# A Nanobody on a PAS Domain: Reading an Interface One Substitution at a Time

A tryptophan on a strand is the most distinctive feature of this site: a broad, greasy, aromatic surface beside a helix that carries both acidic and basic residues. The target is a PAS domain S-box-containing protein from Arcicella, and the binder is a nanobody, a single antibody domain that makes contact mainly through three loops, CDR1 to CDR3. PAS domains are widespread sensory modules.

Everything below, structures and outcomes alike, was computed by a model; nothing was measured at the bench.

Target sequence: MFCLSSNTHCDSFRDFHSATPLLAAYEFMEISRKDALEFELFESFAHDKQWAFDLNKVKRFLQDRKNSIVITCKNQKIEWVNKGFSRMTGYESGEALGQFPRFLQGKETSSEAKIKIRNKLNLQEKYSGKIINYRKNGEKYLCKVDILPVFDKQNSLVNFIAFEHEVEK

Starting binder sequence: QVQLQESGGGLVQPGGSLRLSCAASGDTSSLYLLGWYRQSPGKQRELVATIFRNGSTSHVYSVKGRFTISRENAKNAWYLQMNSLKPEDTGVYYCHAATKSYKESWGQGTQVTVSS

A model of the two together, with the target as the first chain:
Amino acid sequence: MFCLSSNTHCDSFRDFHSATPLLAAYEFMEISRKDALEFELFESFAHDKQWAFDLNKVKRFLQDRKNSIVITCKNQKIEWVNKGFSRMTGYESGEALGQFPRFLQGKETSSEAKIKIRNKLNLQEKYSGKIINYRKNGEKYLCKVDILPVFDKQNSLVNFIAFEHEVEK
Amino acid sequence: QVQLQESGGGLVQPGGSLRLSCAASGDTSSLYLLGWYRQSPGKQRELVATIFRNGSTSHVYSVKGRFTISRENAKNAWYLQMNSLKPEDTGVYYCHAATKSYKESWGQGTQVTVSS
């Protein structure tokens, strides 16, 4: 289904210059395929770990391509990240896997925030807050972080999942 | 790196069957998703079926009940059994694999033609 108007139309809703409609459609389809792949990889990870967790919550969160997901083991080592993590931090997925999230921290990262996160995660509790992190290029940014414990179908803690996005100071 | 090789395509009459095979070589221990895509004449490449690490599968609606993806871990291979083939199933079929870090591998494609 589509529509077309003088500025935009329903036939894939053209926002581009008239000289690029086929290229724009190809780029949209490839972005859509890559977004679907991202969620399929997440599903494969969650199924492999036997998560007892609402996967649709993650699917909805990932609809905003700026949103970042970080999954750690119970000892805080990174086991998976989405593409939004790479867009936000500048680190590729392969650079983050196996690392502790502290590699994103720096001079202005609050010690109080770090202690609070550790305490909440040790109690297997949710954490919500903001933390200053640093991109690969050294630029600091303020990150809104919501961390949830994840249990498997045998009710054992297996992961923590962090829902993240950059906010203005 | 991972290399993928498809086989099993060909010409078949409507209602017929084909079995596609994908053989993987190289560092296959890192693969997290295995699947099949197809590209029909004049159309974009589309996902057909996926098999996840835990063995569960997903199929696009247009092939559900007719196509079945499966895998054989001992051979680093996965398959697409295609039954009740229709002319609209005509296209080049590509096997596909992806790692947890978003690295993708594609086969070269095998032609499937469904016509009388």

Residues are numbered sequentially along each chain, not by an antibody scheme.

The tryptophan is target W80. Near it lie target L37, L41 and F45, which are greasy, then the acids E38, E40, E43 and D48, and the bases R33 and K34. In the starting model, binder Y102 (CDR3) covered W80 and L41, while binder E104 paired with R33 and K34. Binder L33 (CDR1) lay against E40 and L41, and binder F52 and R53 (CDR2) sat near S44 and D48. This design was the first running best.

## 1. L33->N + F52->R + E104->D

This variant replaced one residue in each CDR, and it was expected to reduce affinity greatly. The running best stayed as it was. L33 had rested on target E40 and L41, F52 on E40 and S44, and E104 had bridged R33 and K34. With all three changed, the model could not place the binder dependably. One likely factor is that polar asparagine suits greasy L41 less well than leucine does.

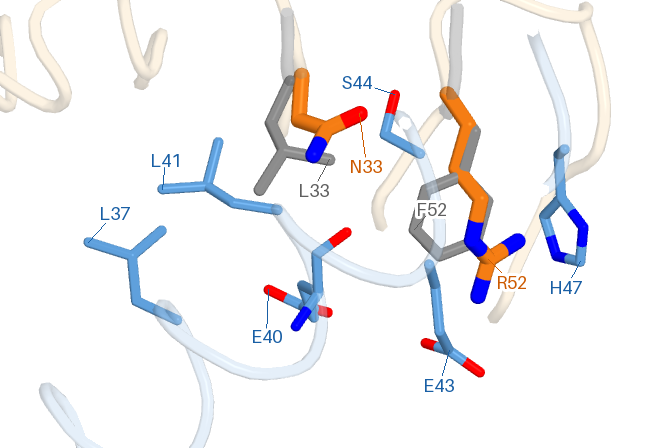
Close-up of F52->R + L33->N, laid onto the earlier design's pose, with target L37, E40, L41, E43, S44 and H47; the old side chain is gray, the new one orange and the target's residues blue. Only one of the repeated predictions is pictured each time, with dashes for its possible hydrogen bonds; the description keeps to bonds found in a majority of the models.

## 2. N54->S + K100->L

One CDR2 and one CDR3 substitution made up this variant, for which a large reduction in affinity was predicted, so the running best was kept. N54 had touched target H47, and the side chain of K100 had hydrogen-bonded to the backbone of E79. No trustworthy placement emerged for either replacement. The loss of these two contacts does not readily explain so large a drop.

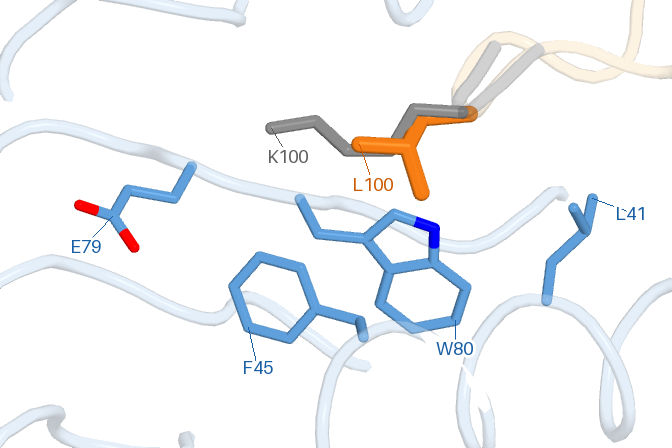
Close-up of K100->L with target L41, F45, E79 and W80.

## 3. L33->G + S56->P

Here CDR1 lost a leucine and CDR2 gained a proline. The variant was expected to reduce affinity by a wide margin, leaving the running best unchanged. L33 had lain against target E40 and L41, whereas S56 had only brushed H47. The new arrangement could not be modelled with confidence. Glycine has no side chain to set against L41, which probably contributed.

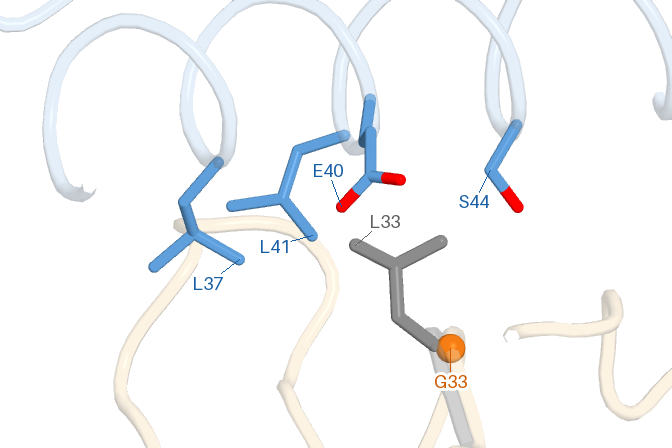
Close-up of L33->G, laid onto the earlier design's pose, with target L37, E40, L41 and S44.

## 4. F52->L + R53->T + A98->G

Two neighbors in CDR2 and one small CDR3 residue changed together, and affinity was again expected to fall sharply. The running best was retained. R53 had packed against target D48 and bonded to S44 through its backbone; F52 had touched E40 and S44, and A98 had lightly met L37 and L41. The model lost its firm hold on the complex. A plausible reason is that threonine carries no positive charge to set beside acidic D48.

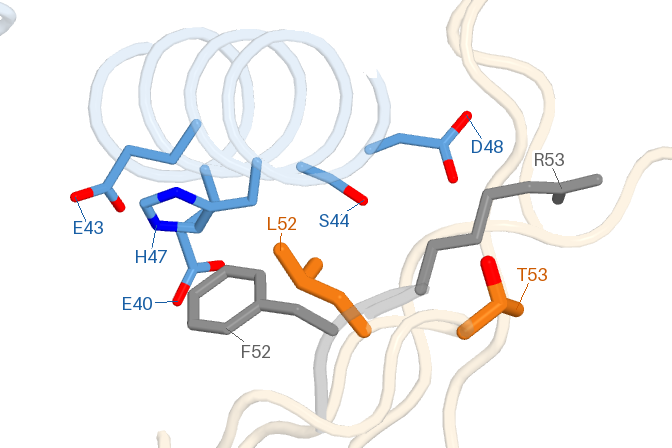
Close-up of F52->L + R53->T, laid onto the earlier design's pose, with target E40, E43, S44, H47 and D48.

## 5. H96->Y + T99->K

Both substitutions fell in CDR3, and together they were expected to reduce affinity strongly; the running best did not change. Before, H96 had made slight contact with target R33 and L37, and T99 with L41. Afterward neither residue could be placed reliably. Contacts this light give no clear reason for the size of the loss.

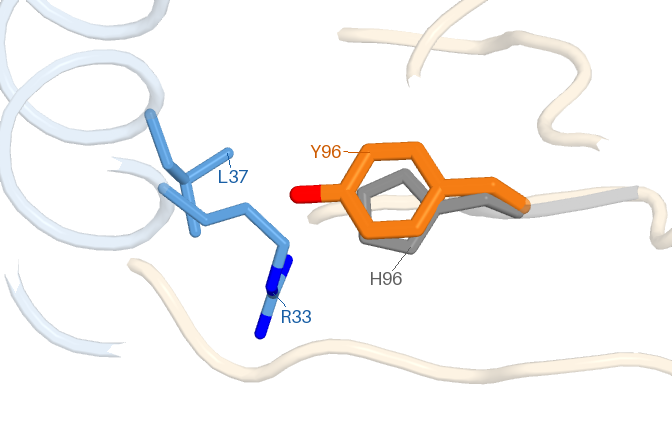
Close-up of H96->Y, laid onto the earlier design's pose, with target R33 and L37.

## 6. S56->L + H96->V

This variant put a greasy residue at each of two lightly used positions. A large loss of affinity was predicted, and the running best stood. S56 had grazed target H47, and H96 had come near R33 and L37. The predicted placement was too uncertain to assign new contacts, and the old ones do not account for the result.

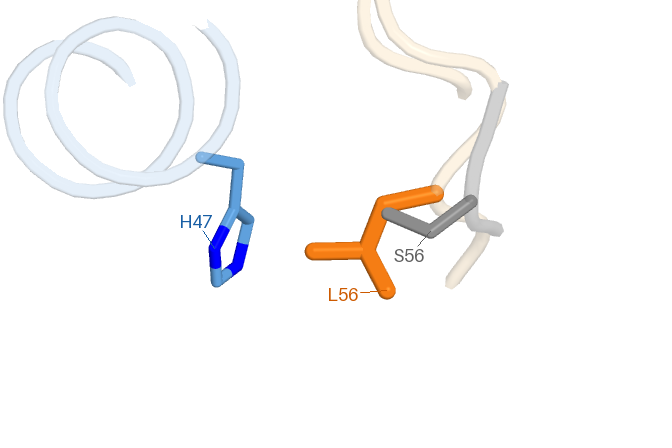
Close-up of S56->L, laid onto the earlier design's pose, with target H47.

## 7. Y32->W + S56->Y + Y102->T

One residue changed in each CDR, and the combination was expected to reduce affinity greatly, so the running best remained. Y102 had been the broadest contact, lying against target E38, L41, W80, N82, K83 and S93. Y32 had covered S44 and F45, and S56 had skimmed H47. No dependable interface was predicted afterward. Threonine is probably too small to replace an aromatic ring across that surface.

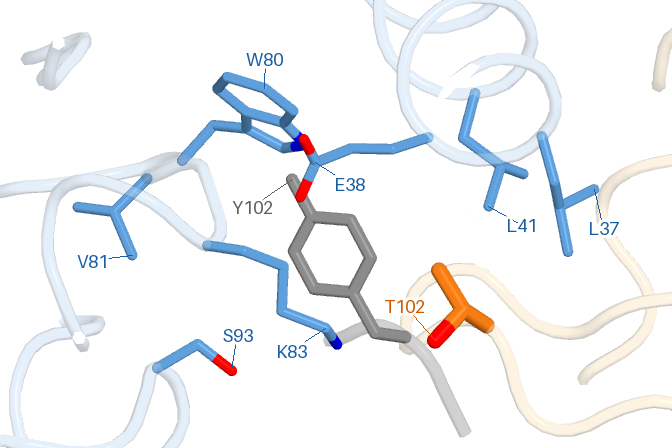
Close-up of Y102->T with target L37, E38, L41, W80, V81, K83 and S93.

## 8. R53->Y + Y102->F + E104->I

A CDR2 residue and two CDR3 residues were replaced, and the prediction was a steep fall in affinity. The running best was carried forward untouched. E104 had formed salt bridges with target R33 and K34, Y102 had a side-chain hydrogen bond to the backbone of V81, and R53 had sat by D48. The new pose was not credible enough to read. Isoleucine has no charge with which to pair R33 and K34, a likely part of the loss.

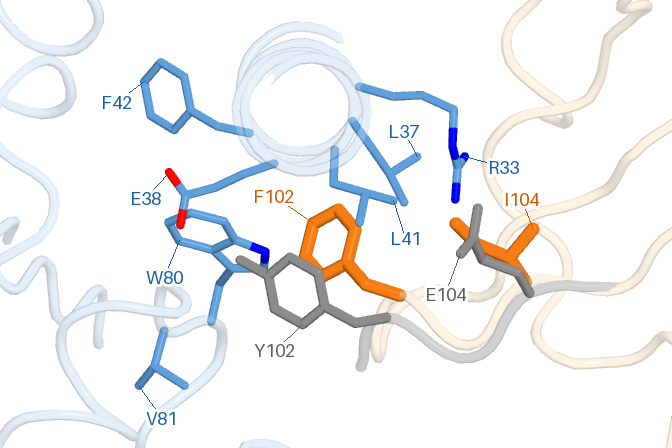
Close-up of Y102->F + E104->I, laid onto the earlier design's pose, with target R33, L37, E38, L41, F42, W80 and V81.

## 9. R53->S + A98->V

With one substitution in CDR2 and one in CDR3, this variant was expected to reduce affinity heavily, and the running best held. R53 had packed on target D48, while A98 had lightly touched L37 and L41. Neither replacement was positioned with any certainty. Serine, being neutral, gives up the positive charge near D48, which may have mattered; valine's share cannot be separated.

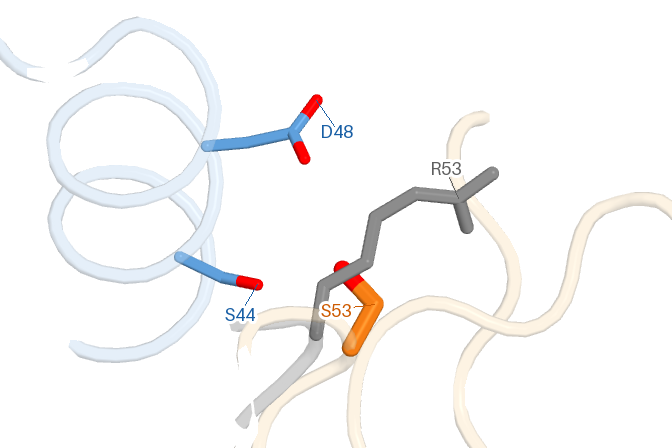
Close-up of R53->S, laid onto the earlier design's pose, with target S44 and D48.

## 10. L33->I + F52->R + H96->D

Each CDR changed once, and a large reduction in affinity was expected. The running best was still the starting design. L33 and F52 had both met target E40, and H96 had lain near R33 and L37. On paper the chemistry looked reasonable: isoleucine is still greasy, arginine is opposite in charge to E40, and aspartate is opposite to R33. Yet the model found no reliable placement, and the contacts do not say why.

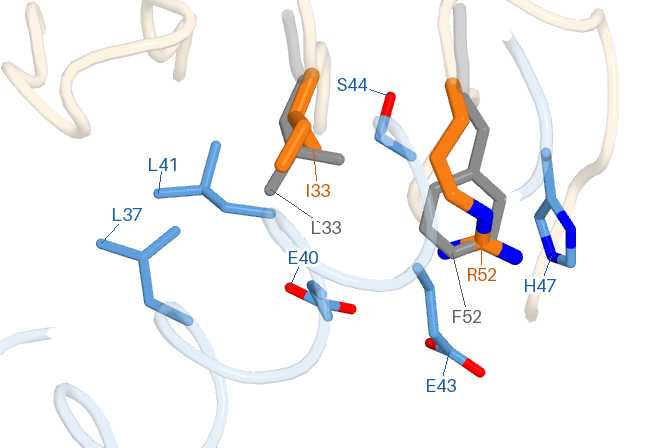
Close-up of F52->R + L33->I, laid onto the earlier design's pose, with target L37, E40, L41, E43, S44 and H47.

## 11. S58->K + S101->A + Y102->F

This variant changed the end of CDR2 and two neighbors in CDR3, and it was expected to enhance affinity greatly. It became the running best. S58 had no steady contact, whereas K58 formed a salt bridge with target E43, a natural match of opposite charges that probably helped. A101 kept the light touches of S101 on S93, G94 and L97. F102 gave up the hydrogen bond to the V81 backbone and the contact with S93, but still covered E38, L41, W80, N82 and K83. Elsewhere, binder Y37 gained a hydrogen bond to R33. The three effects cannot be separated.

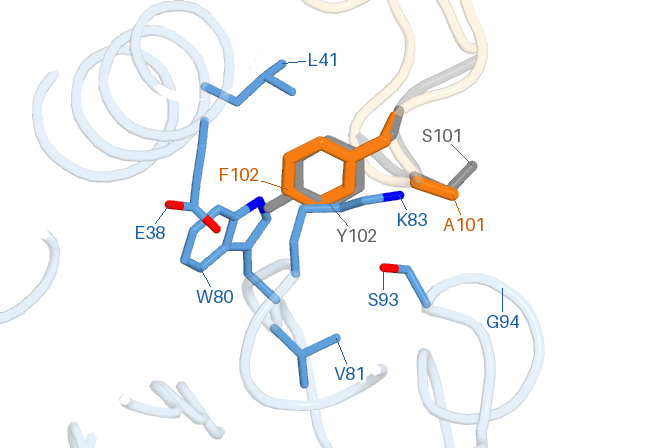
Close-up of Y102->F + S101->A with target E38, L41, W80, V81, K83, S93 and G94.

## 12. R53->K + N54->G + S56->Y

Three CDR2 substitutions were made on the new running best, and together they were expected to enhance affinity. The variant was carried forward. K53 kept both the packing on target D48 and the backbone hydrogen bond to S44. G54 lost the contact with H47, and Y56 touched H47 only lightly, as serine had. Binder Y32 and F52 also lost contacts with L41 and E40. The contact changes therefore do not explain the gain.

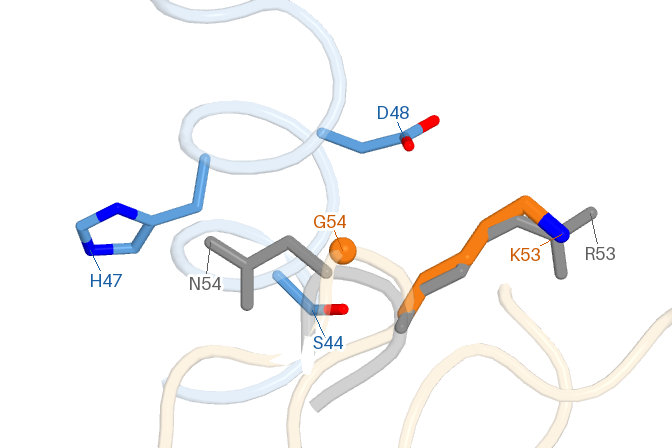
Close-up of R53->K + N54->G with target S44, H47 and D48.

## 13. Y56->S + T99->N + K100->S

One CDR2 substitution reversed an earlier change, and two more fell in CDR3. Affinity was expected to drop greatly, so the running best stayed. S56 and N99 kept the same slight contacts, with target H47 and L41 respectively. K100 had bonded to the backbone of E79 through its side chain and to W80 through its own backbone, and had packed on W80 and L97; S100 only grazed W80. Serine is probably too small to cover the tryptophan.

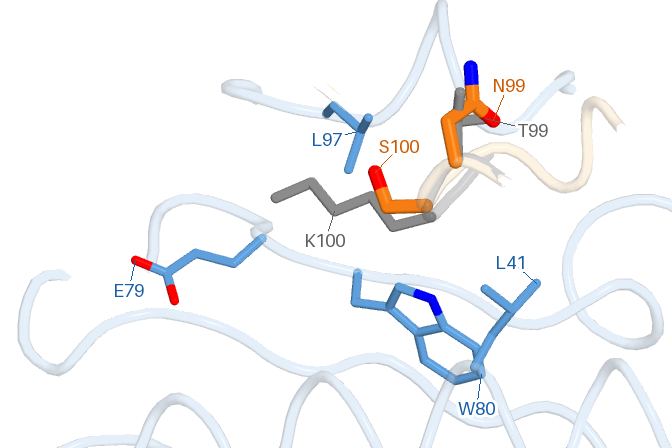
Close-up of K100->S + T99->N with target L41, E79, W80 and L97.

## 14. F52->S + K100->L

This pair, one substitution in CDR2 and one in CDR3, was expected to enhance affinity, and it became the running best. S52 exchanged packing on target E43, S44 and H47 for a hydrogen bond to D48. L100 lost the bond to the E79 backbone but packed on F45 and W80 and kept its backbone bond to W80. Binder Y32 and G54 also gained hydrogen bonds to D48, and Y56 now packed on S44. A greasy leucine against two aromatic residues is a sensible match, though the share of each substitution remains unknown.

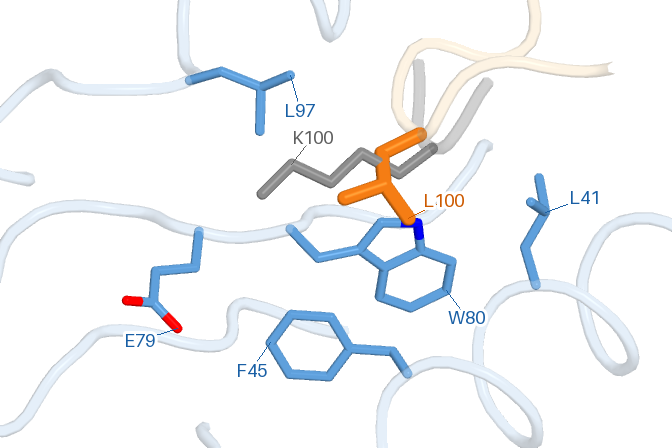
Close-up of K100->L with target L41, F45, E79, W80 and L97.

## 15. Y32->D + Y56->L + A98->I

All three CDRs were altered, and the variant was expected to reduce affinity, though less drastically than many before it. The running best was kept. Y32 had packed on target S44 and F45 and bonded to D48; D32 only brushed L41. L56 kept the packing on H47 but lost the hydrogen bond to it, while I98 added L41 to its contact with L37. K58 also lost its salt bridge with E40. Placing a negative charge near D48 was probably unfavorable.

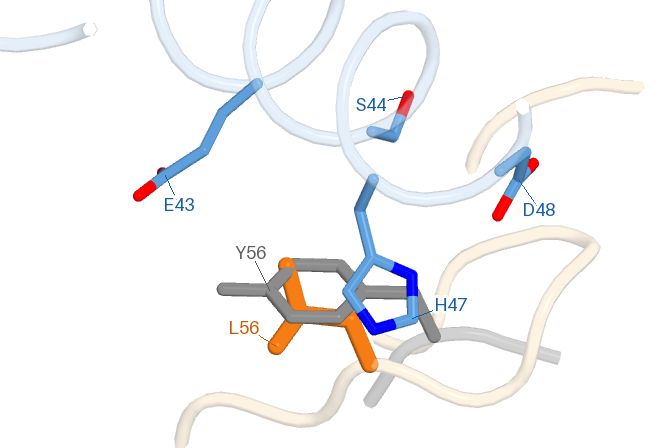
Close-up of Y56->L with target E43, S44, H47 and D48.

## 16. Y56->H + L100->F

Here an aromatic residue was exchanged in CDR2 and another introduced in CDR3. Reduced affinity was predicted, and the running best did not move. H56 still packed on target H47 but lost its hydrogen bond there and its contact with S44. F100 added L41 to F45 and W80, yet the backbone bond to W80 disappeared. The two missing hydrogen bonds may have outweighed the extra greasy contact.

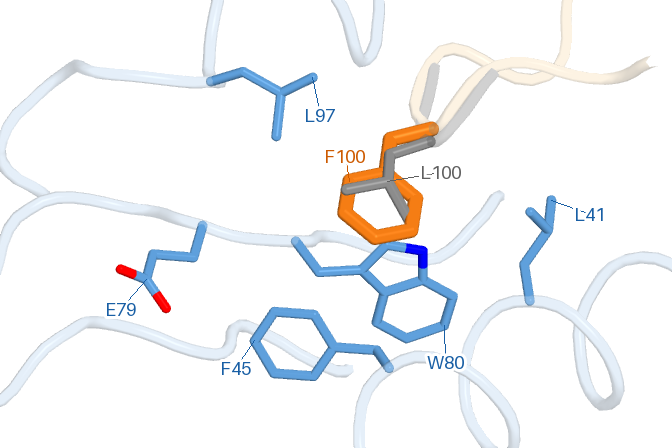
Close-up of L100->F with target L41, F45, E79, W80 and L97.

## 17. G55->T + L100->T + F102->L

One CDR2 and two CDR3 substitutions were combined, and affinity was expected to fall greatly; the running best remained in place. T55 touched target D48 as lightly as G55 had. T100 lost the firm packing on F45 and W80 and the backbone bond to W80. L102 kept E38, L41 and K83 and gained L37, but no longer reached W80 or N82. Weaker cover of the tryptophan, by a smaller residue and a non-aromatic one, probably contributed.

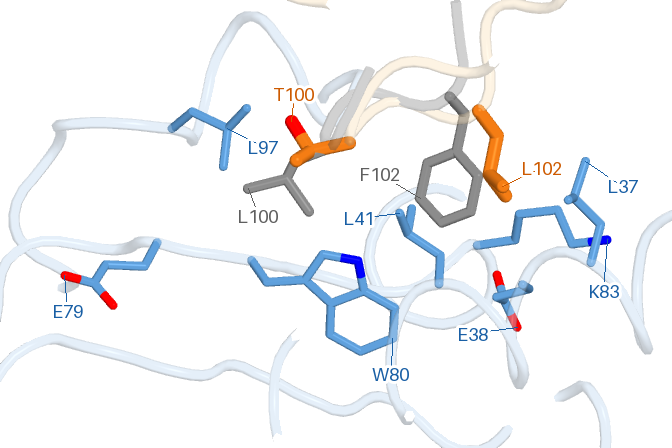
Close-up of F102->L + L100->T with target L37, E38, L41, E79, W80, K83 and L97.

## The best design

The overall best was the variant from trial 14, expected to bind far more strongly than the starting design. It combined F52->S, R53->K, N54->G, S56->Y, S58->K, K100->L, S101->A and Y102->F.

Final binder sequence: QVQLQESGGGLVQPGGSLRLSCAASGDTSSLYLLGWYRQSPGKQRELVATISKGGYTKHVYSVKGRFTISRENAKNAWYLQMNSLKPEDTGVYYCHAATLAFKESWGQGTQVTVSS

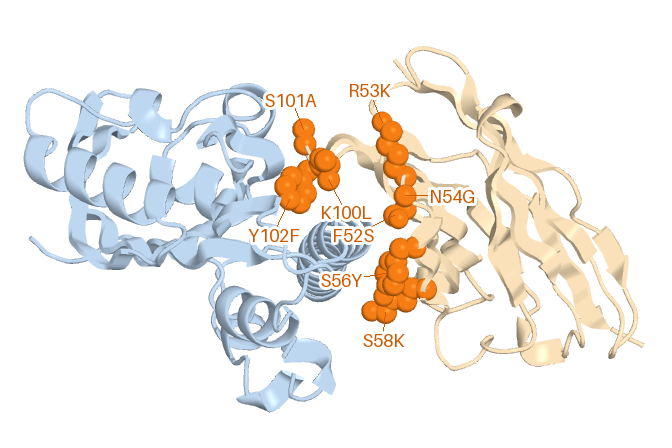
The whole final complex, with the target pale blue, the binder pale orange and the side chains that differ from the start as orange spheres.

## What this target wants from a binder

The predictions favor greasy cover over target W80. Position 102 calls for an aromatic ring: phenylalanine served in the best design, while threonine and leucine appeared only in variants that fell. Position 100 favors leucine, packed on F45 and W80. Serine and threonine there accompanied large losses, and phenylalanine a plain one. Context still matters, since K100->L and Y102->F each also occurred in an early variant that failed.

Charge should answer charge. E104 is best kept opposite R33 and K34, as both aspartate and isoleucine fell, though always in company. At position 58, lysine pairs with E40 and E43. At position 53, a positive charge is the safer choice: lysine was accepted, whereas threonine, tyrosine and serine were in losing variants. K53 has no steady contact in the final model, however, so its value there is uncertain.

Around D48 and H47, the best design uses S52, G54, Y32 and Y56 to form hydrogen bonds. Aspartate at position 32 is best avoided, and so, more tentatively, are leucine and histidine at 56. L33 is worth keeping against L41, since asparagine, glycine and isoleucine all came with large losses. A98 and H96 are also best left alone, although no variant tested any of these three positions by itself.